# Substitutions in an antibody Fv against a BlaI/MecI/CopY regulator

## The starting design

The starting design was an antibody Fv that sat on its target, a BlaI/MecI/CopY family transcriptional regulator from Romboutsia, using loops from both its heavy and light chains. All structures here were computed, and every outcome is a prediction drawn from them, not a measurement.

Target sequence: MCRETKVTESELEILKVVWRLNKATTSEIVSELIKKTSWSPRTIQTLISRLSNKGVLGIEKLNRKTYIYYSLVTEEEYKNFANESLLNKLYNGSLNLMMTTFIKNTKLTETDINYLKNLLDER

Starting design: VH: QVQLQESGPGLVKPSETLSLTCAVSGYSISGGRHWGWIRQPPGKGLEWIGSISSDLYTGYNPSLKSRVTISVDTSKNQFSLKLSSVTAADTAVYYCAGAERDENAFSNWGQGTLVTVSS VL: QSVLTQPPSVSAAPGQKVTISCSGSSSFLEKRLVSWYQQLPGTAPKKLIYDNSKRASGIPDRFSGSKSGTSATLGITGLQTGDEADYYCGTPGSNLGVVFGGGTKLEIK

A model of the two together, with the target as the first chain:
């Protein structure tokens, strides 16, 4: 049985670091995440390896000892893929249903409503 | 050293499933490379179909994703392609290939096998 | 439209040199490593160059690769009739993918 290629919540934290740094070595990623999580350096290295094996992170090999990781998926692309997956899996492709559910279950301020109206008018 | 060889029917009827197998010799299929299928319609360019990692993660070309399955049989050291609901547009030479994780390119290719979709 | 754009064909005489370009948008190509493949008539593609400029094993140094900004270039010097082939650039995509250029036919005249 083939493994699912979906980015997990833990893996997304790695990916967010790589997006912020543009590209990063293993030690740079570890340094960022040990400040924010209870994860060991070994756990972080495992998550990096999984993202690389999923084709989400690319590797630039500077020398025999140093890999630089960069993202093959932009933050915008990730958000678009995540939204499309949610749309199809939970809303059977119905954009109206997804947007209705979101609007009815979110407390929107007058500022939020005016922003959304302006955004829709710009279309 | 590392050698890949495609096999499977060369003729498939429309609406049926195209099924190909790639035999890998000289390297364990679970040994850290990822394995891919690429096709080339006659006289046209290369199109990536899908890949499977040594950890069995799969990735598929979005234009084909609903019809493609790639799997591995470690006991036979083989990986396979199934492409469902074929049409004449799926007529192509099909290649299997392998890539090292840190080379970002397919380095080992099979010889290719022509699959014709025709009634 | 292909994400990676190559000229459909180039030609040169034996002994001359030629370059083949591979272009993409800056948001796509600038950060990605480029590979080059040679496909001789009737054969499978063969890796020539990977990681922008590294030659594959057994590839003579008259084949070279470079990348600048949104363009990658394959250079071939000392052209031989046996170099007549299709040449493809490629980059890693997401999800273990590879994005191929449309290919360039090299004719030796």
């Amino acid at each position: 049985m083939c493994r699912e290629t979906k980015v997990t919540e833990s893996e997304l934290e790695i990916l967010k670091v790589v997006w912020r740094l543009n590209k990063a070595t293993t030690s740079e990623i570890v340094s960022e995440l040990i400040k924010k999580t209870s994860w060991s350096p070994r756990t972080i290295q495992t998550l990096i390896s999984r993202l690389s094996n999923k084709g989400v992170l690319g590797i630039e090999k500077l020398n025999r000892k140093t890999y630089i990781y960069y993202s093959l998926v932009t933050e915008e692309e990730y958000k678009n893929f995540a939204n499309e997956s949610l749309l199809n899996k939970l809303y059977n492709g119905s954009l109206n249903l997804m947007m209705t559910t979101f609007i009815k279950n979110t407390k929107l301020t007058e500022t939020d409503i005016n922003y959304l109206k302006n955004l829709l008018d710009e279309r | 050293q590392v050698q890949l060889q495609e096999s499977g029917p060369g003729l498939v009827k429309p609406s049926e499933t195209l099924s190909l197998t790639c035999a890998v010799s000289g390297y364990s299929i679970s040994g850290g490379r990822h394995w891919g299928w690429i096709r080339q319609p006659p006289g046209k360019g290369l199109e990536w179909i899908g890949s499977i990692s040594s950890d069995l993660y799969t990735g598929y070309n979005p234009s084909l994703k609903s019809r493609v399955t790639i799997s591995v049989d470690t006991s036979k050291n083989q990986f396979s392609l199934k492409l469902s609901s074929v049409t004449a547009a799926d007529t192509a030479v099909y290649y299997c290939a392998g890539a090292e994780r840190d080379e970002n390119a397919f380095s080992n290719w099979g010889q290719g096998t022509l699959v014709t979709v025709s009634s | 439209q292909s994400v990676l754009t190559q000229p459909p064909s180039v030609s040169a005489a034996p002994g001359q040199k030629v370059t083949i370009s591979c272009s993409g948008s800056s948001s796509f190509l600038e950060k990605r490593l480029v590979s080059w493949y040679q496909q001789l008539p009737g054969t499978a593609p063969k890796k020539l160059i990977y990681d922008n400029s590294k030659r594959a094993s057994g590839i003579p140094d008259r084949f070279s690769g470079s990348k600048s900004g949104t363009s990658a270039t394959l250079g071939i010097t000392g052209l031989q009739t046996g170099d007549e082939a299709d040449y493809y650039c490629g980059t890693p995509g997401s999800n273990l993918g590879v994005v191929f250029g449309g290919g360039t036919k090299l004719e030796i005249k």

Numbering is sequential along each chain. In CDR-H2, heavy D55 hydrogen-bonded to target N53, while heavy Y57 lay against target R3, E4, T5, N53 and K54. Heavy L56 and T58 made backbone hydrogen bonds with target R3 and T5. In CDR-H3, heavy R101 reached target N53 and I59, heavy D102 formed a salt bridge with target K61, and heavy N104 bonded to the backbone of target I59.

In CDR-L1, light K31, R32 and L33 met target N22, L72 and E60, respectively. In CDR-L3, light P92 rested on target L72, light N95 paired its backbone with that of target G55, and light L96 covered target K54 and G55.

Each variant was compared with the reference, meaning the best design up to that point.

## Heavy D55->T

Heavy D55->T scored far below the reference. The aspartate had hydrogen-bonded to target N53, and with threonine the Fv could not be placed reliably on the target. Threonine lacks the carboxylate and branches close to the backbone, either of which may have unsettled this part of CDR-H2.

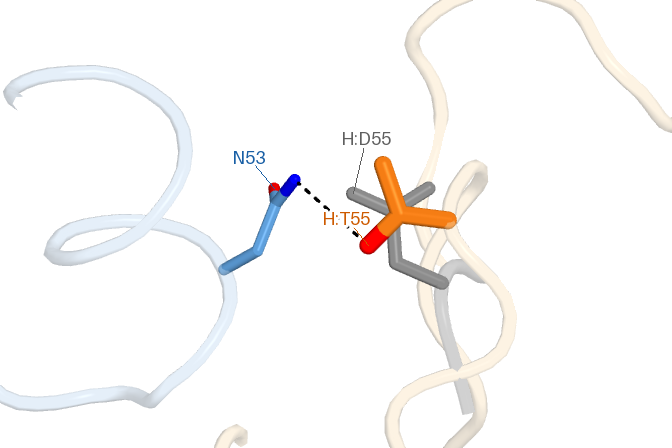
Heavy D55->T is shown beside target N53, with the old side chain in gray, the new one in orange and the target in blue. In every panel, a dashed line is a polar contact in that particular model; the text follows the consensus of the predictions, so the two can differ.

## Heavy Y57->Q

With heavy Y57->Q, the design scored well below the reference. The tyrosine had spanned the target's N-terminal segment and its helix residues N53 and K54, whereas the variant found no dependable position. Glutamine can form hydrogen bonds, but probably could not replace the broad, flat ring.

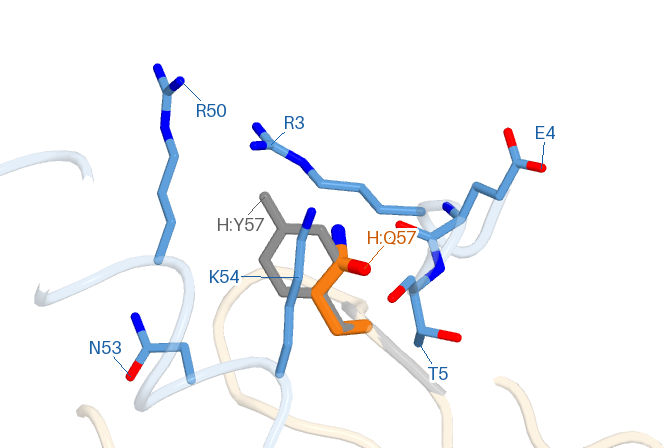
Heavy Y57->Q is laid onto the earlier design's pose among target R3, E4, T5, R50, N53 and K54.

## Heavy L56->I and R101->M, light K31->Q and L33->K

A variant combining heavy L56->I, heavy R101->M, light K31->Q and light L33->K scored far below the reference. It replaced the side chains that had bonded to target N53 from CDR-H3 and to target N22 from CDR-L1, as well as the leucines beside target R3 and E60. The new complex was too uncertain to interpret, and no single substitution could be blamed.

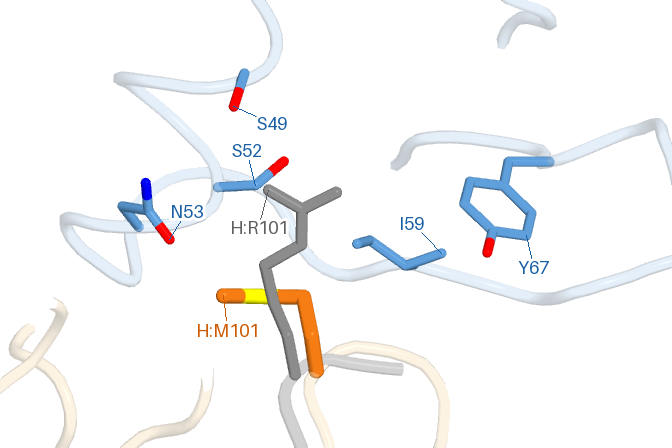
Heavy R101->M appears with target S49, S52, N53, I59 and Y67.

## Heavy Y57->G

Heavy Y57->G scored far below the reference. Glycine removed the entire side chain that had lain between the target's N-terminus and helix, and no convincing complex emerged. Together with the glutamine result, this suggested that the site needed the ring's packing surface.

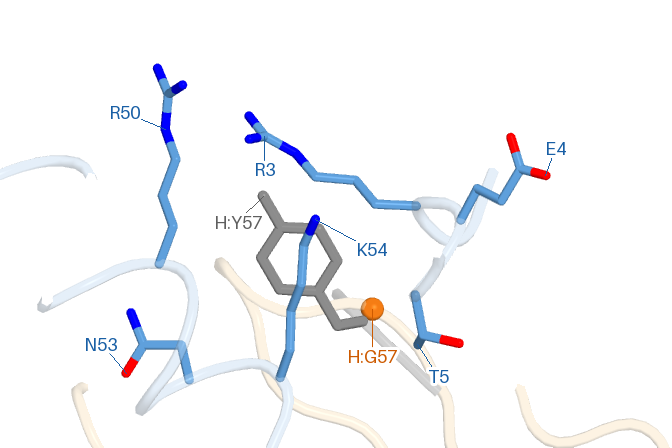
Heavy Y57->G is overlaid on the earlier design's pose with target R3, E4, T5, R50, N53 and K54.

## Light N95->G

Light N95->G scored above the starting design and became the reference. This CDR-L3 residue kept its backbone hydrogen bond to target G55, an interaction that requires no side chain. The asparagine thus appeared dispensable, although the unchanged contact did not explain the gain.

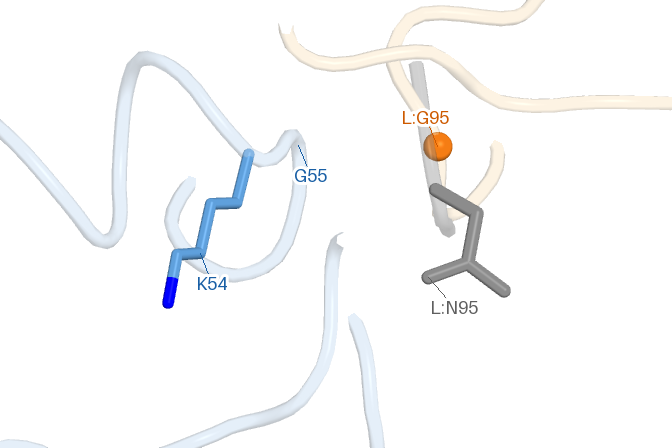
Light N95->G is shown next to target K54 and G55.

## Heavy R101->G

The variant carrying heavy R101->G scored far below the reference. The arginine had leaned against target I59, and with glycine the Fv had no well-defined placement. Lost packing may have contributed, as may the extra backbone freedom that glycine would give CDR-H3.

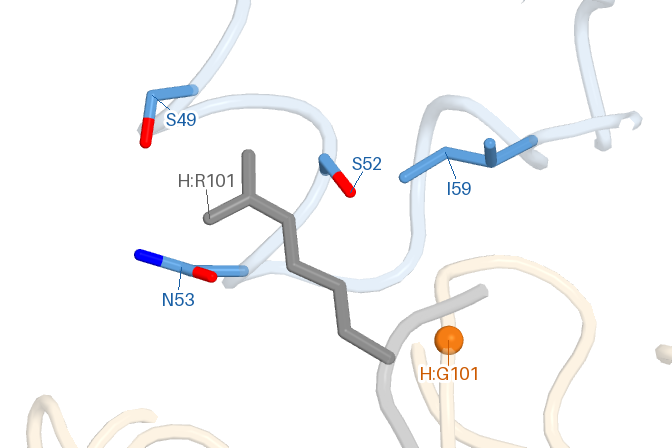
Heavy R101->G is laid onto the earlier design's pose near target S49, S52, N53 and I59.

## Light S94->Y

Light S94->Y scored above the reference and was carried forward with light G95. Serine had only grazed target G55, L72 and V73, while tyrosine settled against target V56, L72 and V73. Covering these nonpolar side chains with an aromatic ring from CDR-L3 was the likely benefit.

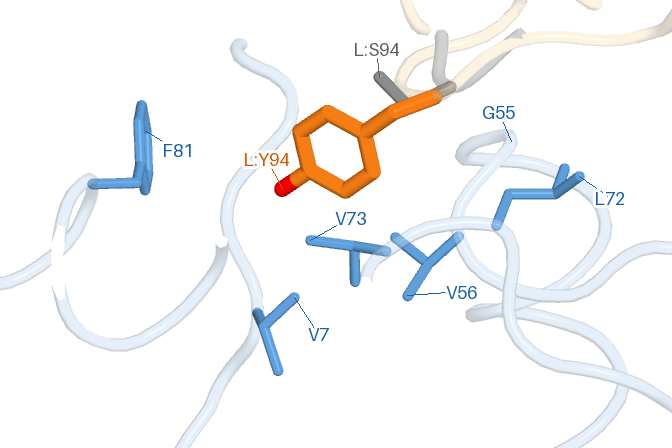
Light S94->Y appears among target V7, G55, V56, L72, V73 and F81.

## Light S27->R, P92->L, Y94->L and G95->L

Together, light S27->R, P92->L, Y94->L and G95->L scored far below the reference. Light S27 had scarcely reached target T74, but the other residues had held CDR-L3 against target G55, V56, L72 and V73. Losing both a rigid proline and an aromatic ring may have disrupted that fit, though without a trustworthy complex the cause remained open.

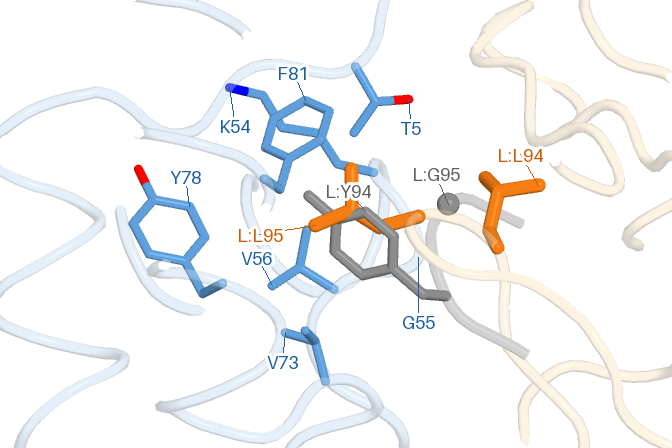
Light G95->L and Y94->L are shown with target T5, K54, G55, V56, V73, Y78 and F81.

## Heavy N104->D

Heavy N104->D scored well below the reference. The asparagine in CDR-H3 had hydrogen-bonded to the backbone of target I59, and the variant's placement was unresolved. Aspartate has nearly the same shape but is charged and normally cannot donate a hydrogen bond. If the partner was the backbone carbonyl, the substitution would have left two acceptors facing each other.

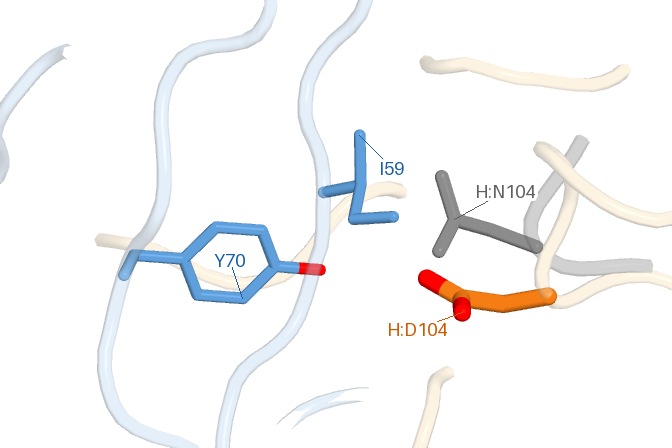
Heavy N104->D is superimposed on the earlier design's pose beside target I59 and Y70.

## Heavy R101->N

With heavy R101->N, the Fv scored far below the reference. Here the arginine had hydrogen-bonded to target S52, and the variant gave no reliable contacts to compare. Asparagine may have been too short to supply a contact that this particular reference relied on.

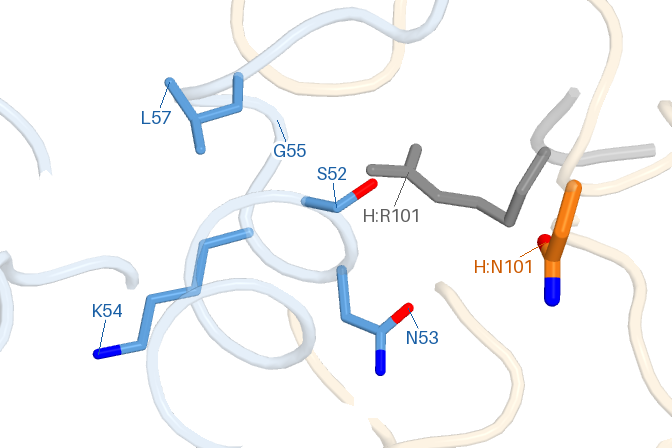
Heavy R101->N is laid onto the earlier design's pose with target S52, N53, K54, G55 and L57.

## Heavy D55->E, light L33->P, Y94->S and G95->Y

The combination of heavy D55->E with light L33->P, Y94->S and G95->Y scored above the reference and replaced it. Back at serine, light position 94 kept only its packing against target V73. Light Y95 now covered target T5, V56 and V73 while preserving the backbone bond to target G55. In effect, the aromatic ring had moved along by one residue.

Light P33 retained the leucine's contact with target Y70 but gave up target E60. Heavy E55 lay against target N53 and made a backbone hydrogen bond with it, and heavy S53 gained packing and hydrogen bonds to the same residue. Either the relocated ring or the closer fit around target N53 could have helped, but no variant separated the substitutions.

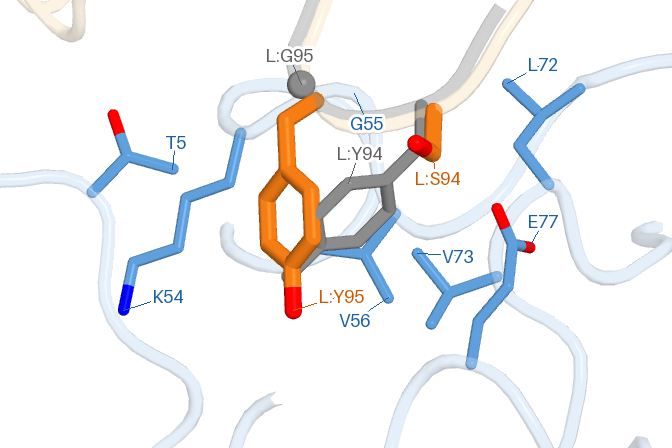
Light G95->Y and Y94->S appear with target T5, K54, G55, V56, L72, V73 and E77.

## Heavy D102->E, light K54->T, Y95->F and L96->A

Heavy D102->E together with light K54->T, Y95->F and L96->A scored far below the reference. Heavy E102 kept the negative charge but lost the salt bridge to target K61. Light A96 merely brushed target G55, where leucine had covered target K54 and G55. Light F95 retained the tyrosine's contacts except with target V73, and light T54 in CDR-L2 lost a marginal contact with target K61.

Elsewhere, heavy Y57 came away from target R50 and N53, while heavy I52, T58 and R101 gained contacts. The lost salt bridge and reduced packing were plausible causes, though neither was tested alone.

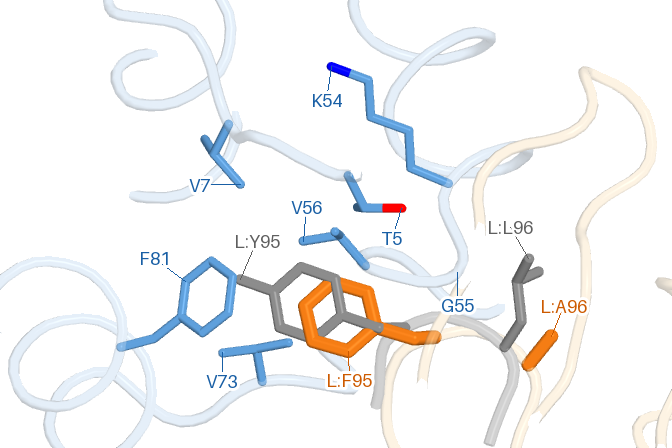
Light Y95->F and L96->A are shown among target T5, V7, K54, G55, V56, V73 and F81.

## Heavy R101->A

Heavy R101->A scored about level with the reference and was not retained. In this background the arginine had only skimmed target S49, S52, N53 and I59, and alanine still brushed target I59. Heavy Y57 gained packing against target E4, and light S94 a hydrogen bond to target E77. The arginine had probably become less important as the interface shifted, although alanine may also have suited the loop better than glycine or asparagine.

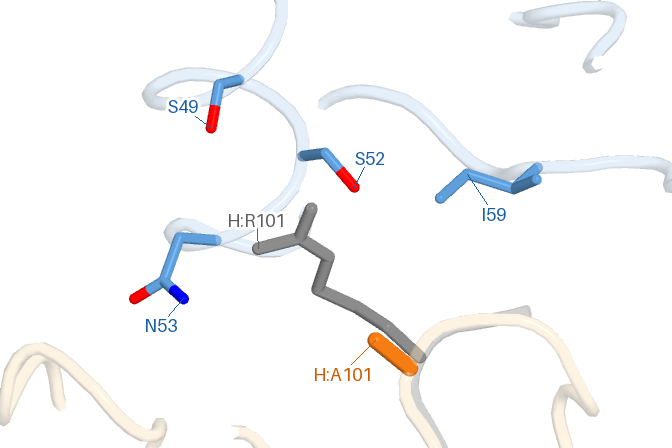
Heavy R101->A appears near target S49, S52, N53 and I59.

## Light K31->R

Light K31->R scored much the same as the reference, which stayed in place. The lysine had made only glancing contact with target N22 and Y70, and arginine added equally faint contact with target S71 and T74. Exchanging positive side chains at such a loose contact seemed to matter little, even with a new salt bridge between heavy E55 and target R3.

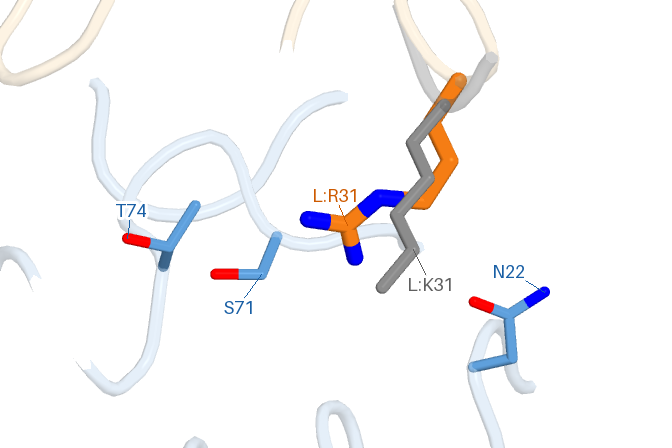
Light K31->R is shown with target N22, S71 and T74.

## Light R32->K

The light R32->K variant scored far below the reference. Lysine preserved both the packing against target L72 and the hydrogen bond to its backbone, and added a salt bridge to target E77, so local contacts did not explain the drop. Farther away, heavy Y57 lost contact with target R50 and heavy N104 lost its bond to target I59, which suggested a costly shift across the interface.

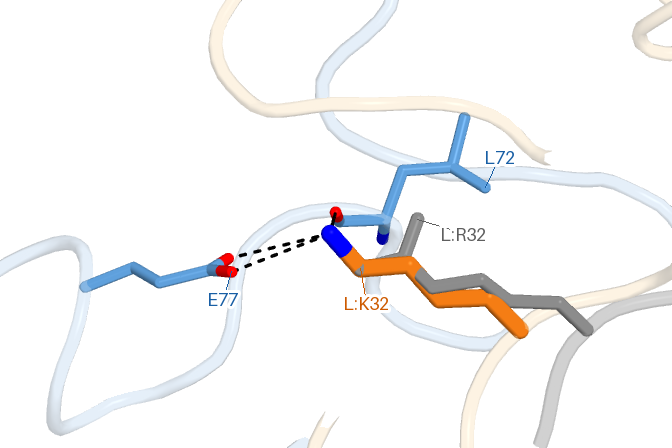
Light R32->K appears beside target L72 and E77.

## The final design

The best design overall was the variant made by heavy D55->E with light L33->P, Y94->S and G95->Y. Its net changes from the start were heavy D55->E, light L33->P and light N95->Y. It scored far above the starting design, and its interface was predicted with moderate confidence.

Final design: VH: QVQLQESGPGLVKPSETLSLTCAVSGYSISGGRHWGWIRQPPGKGLEWIGSISSELYTGYNPSLKSRVTISVDTSKNQFSLKLSSVTAADTAVYYCAGAERDENAFSNWGQGTLVTVSS VL: QSVLTQPPSVSAAPGQKVTISCSGSSSFLEKRPVSWYQQLPGTAPKKLIYDNSKRASGIPDRFSGSKSGTSATLGITGLQTGDEADYYCGTPGSYLGVVFGGGTKLEIK

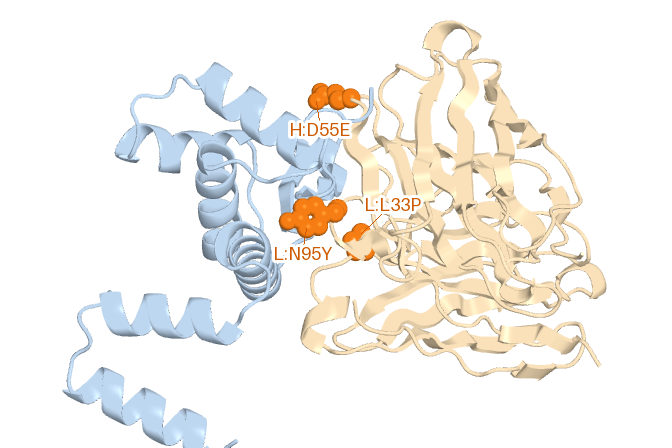
The whole final complex shows the target in pale blue, the binder in pale orange and the side chains that differ from the start as orange spheres.

## What this target wanted from a binder

On the heavy chain, the predictions favored tyrosine at position 57, bridging the target's N-terminus and helix, flanked by backbone bonds from heavy L56 and T58. Polar heavy S53, S54 and E55 surrounded target N53. In CDR-H3, the favored design kept an amide at heavy N104 for the backbone of target I59 and a short acid at heavy D102 for target K61.

On the light chain, the predictions favored a tyrosine at position 94 or 95 over target V56 and V73, with the backbone bond to target G55 intact. They also favored arginine at light 32 against target L72. Nonpolar light P33, P92 and L96 supplied further packing, though none was tested alone.

The predictions argued against removing the ring of heavy Y57, placing threonine at heavy 55, or placing glycine or asparagine at heavy 101, where alanine was tolerated in the final background. Chemical similarity offered little protection: light K31->R was tolerated at a loose contact, but heavy N104->D and light R32->K, both at residues bonded to the target's backbone, were predicted to be very costly.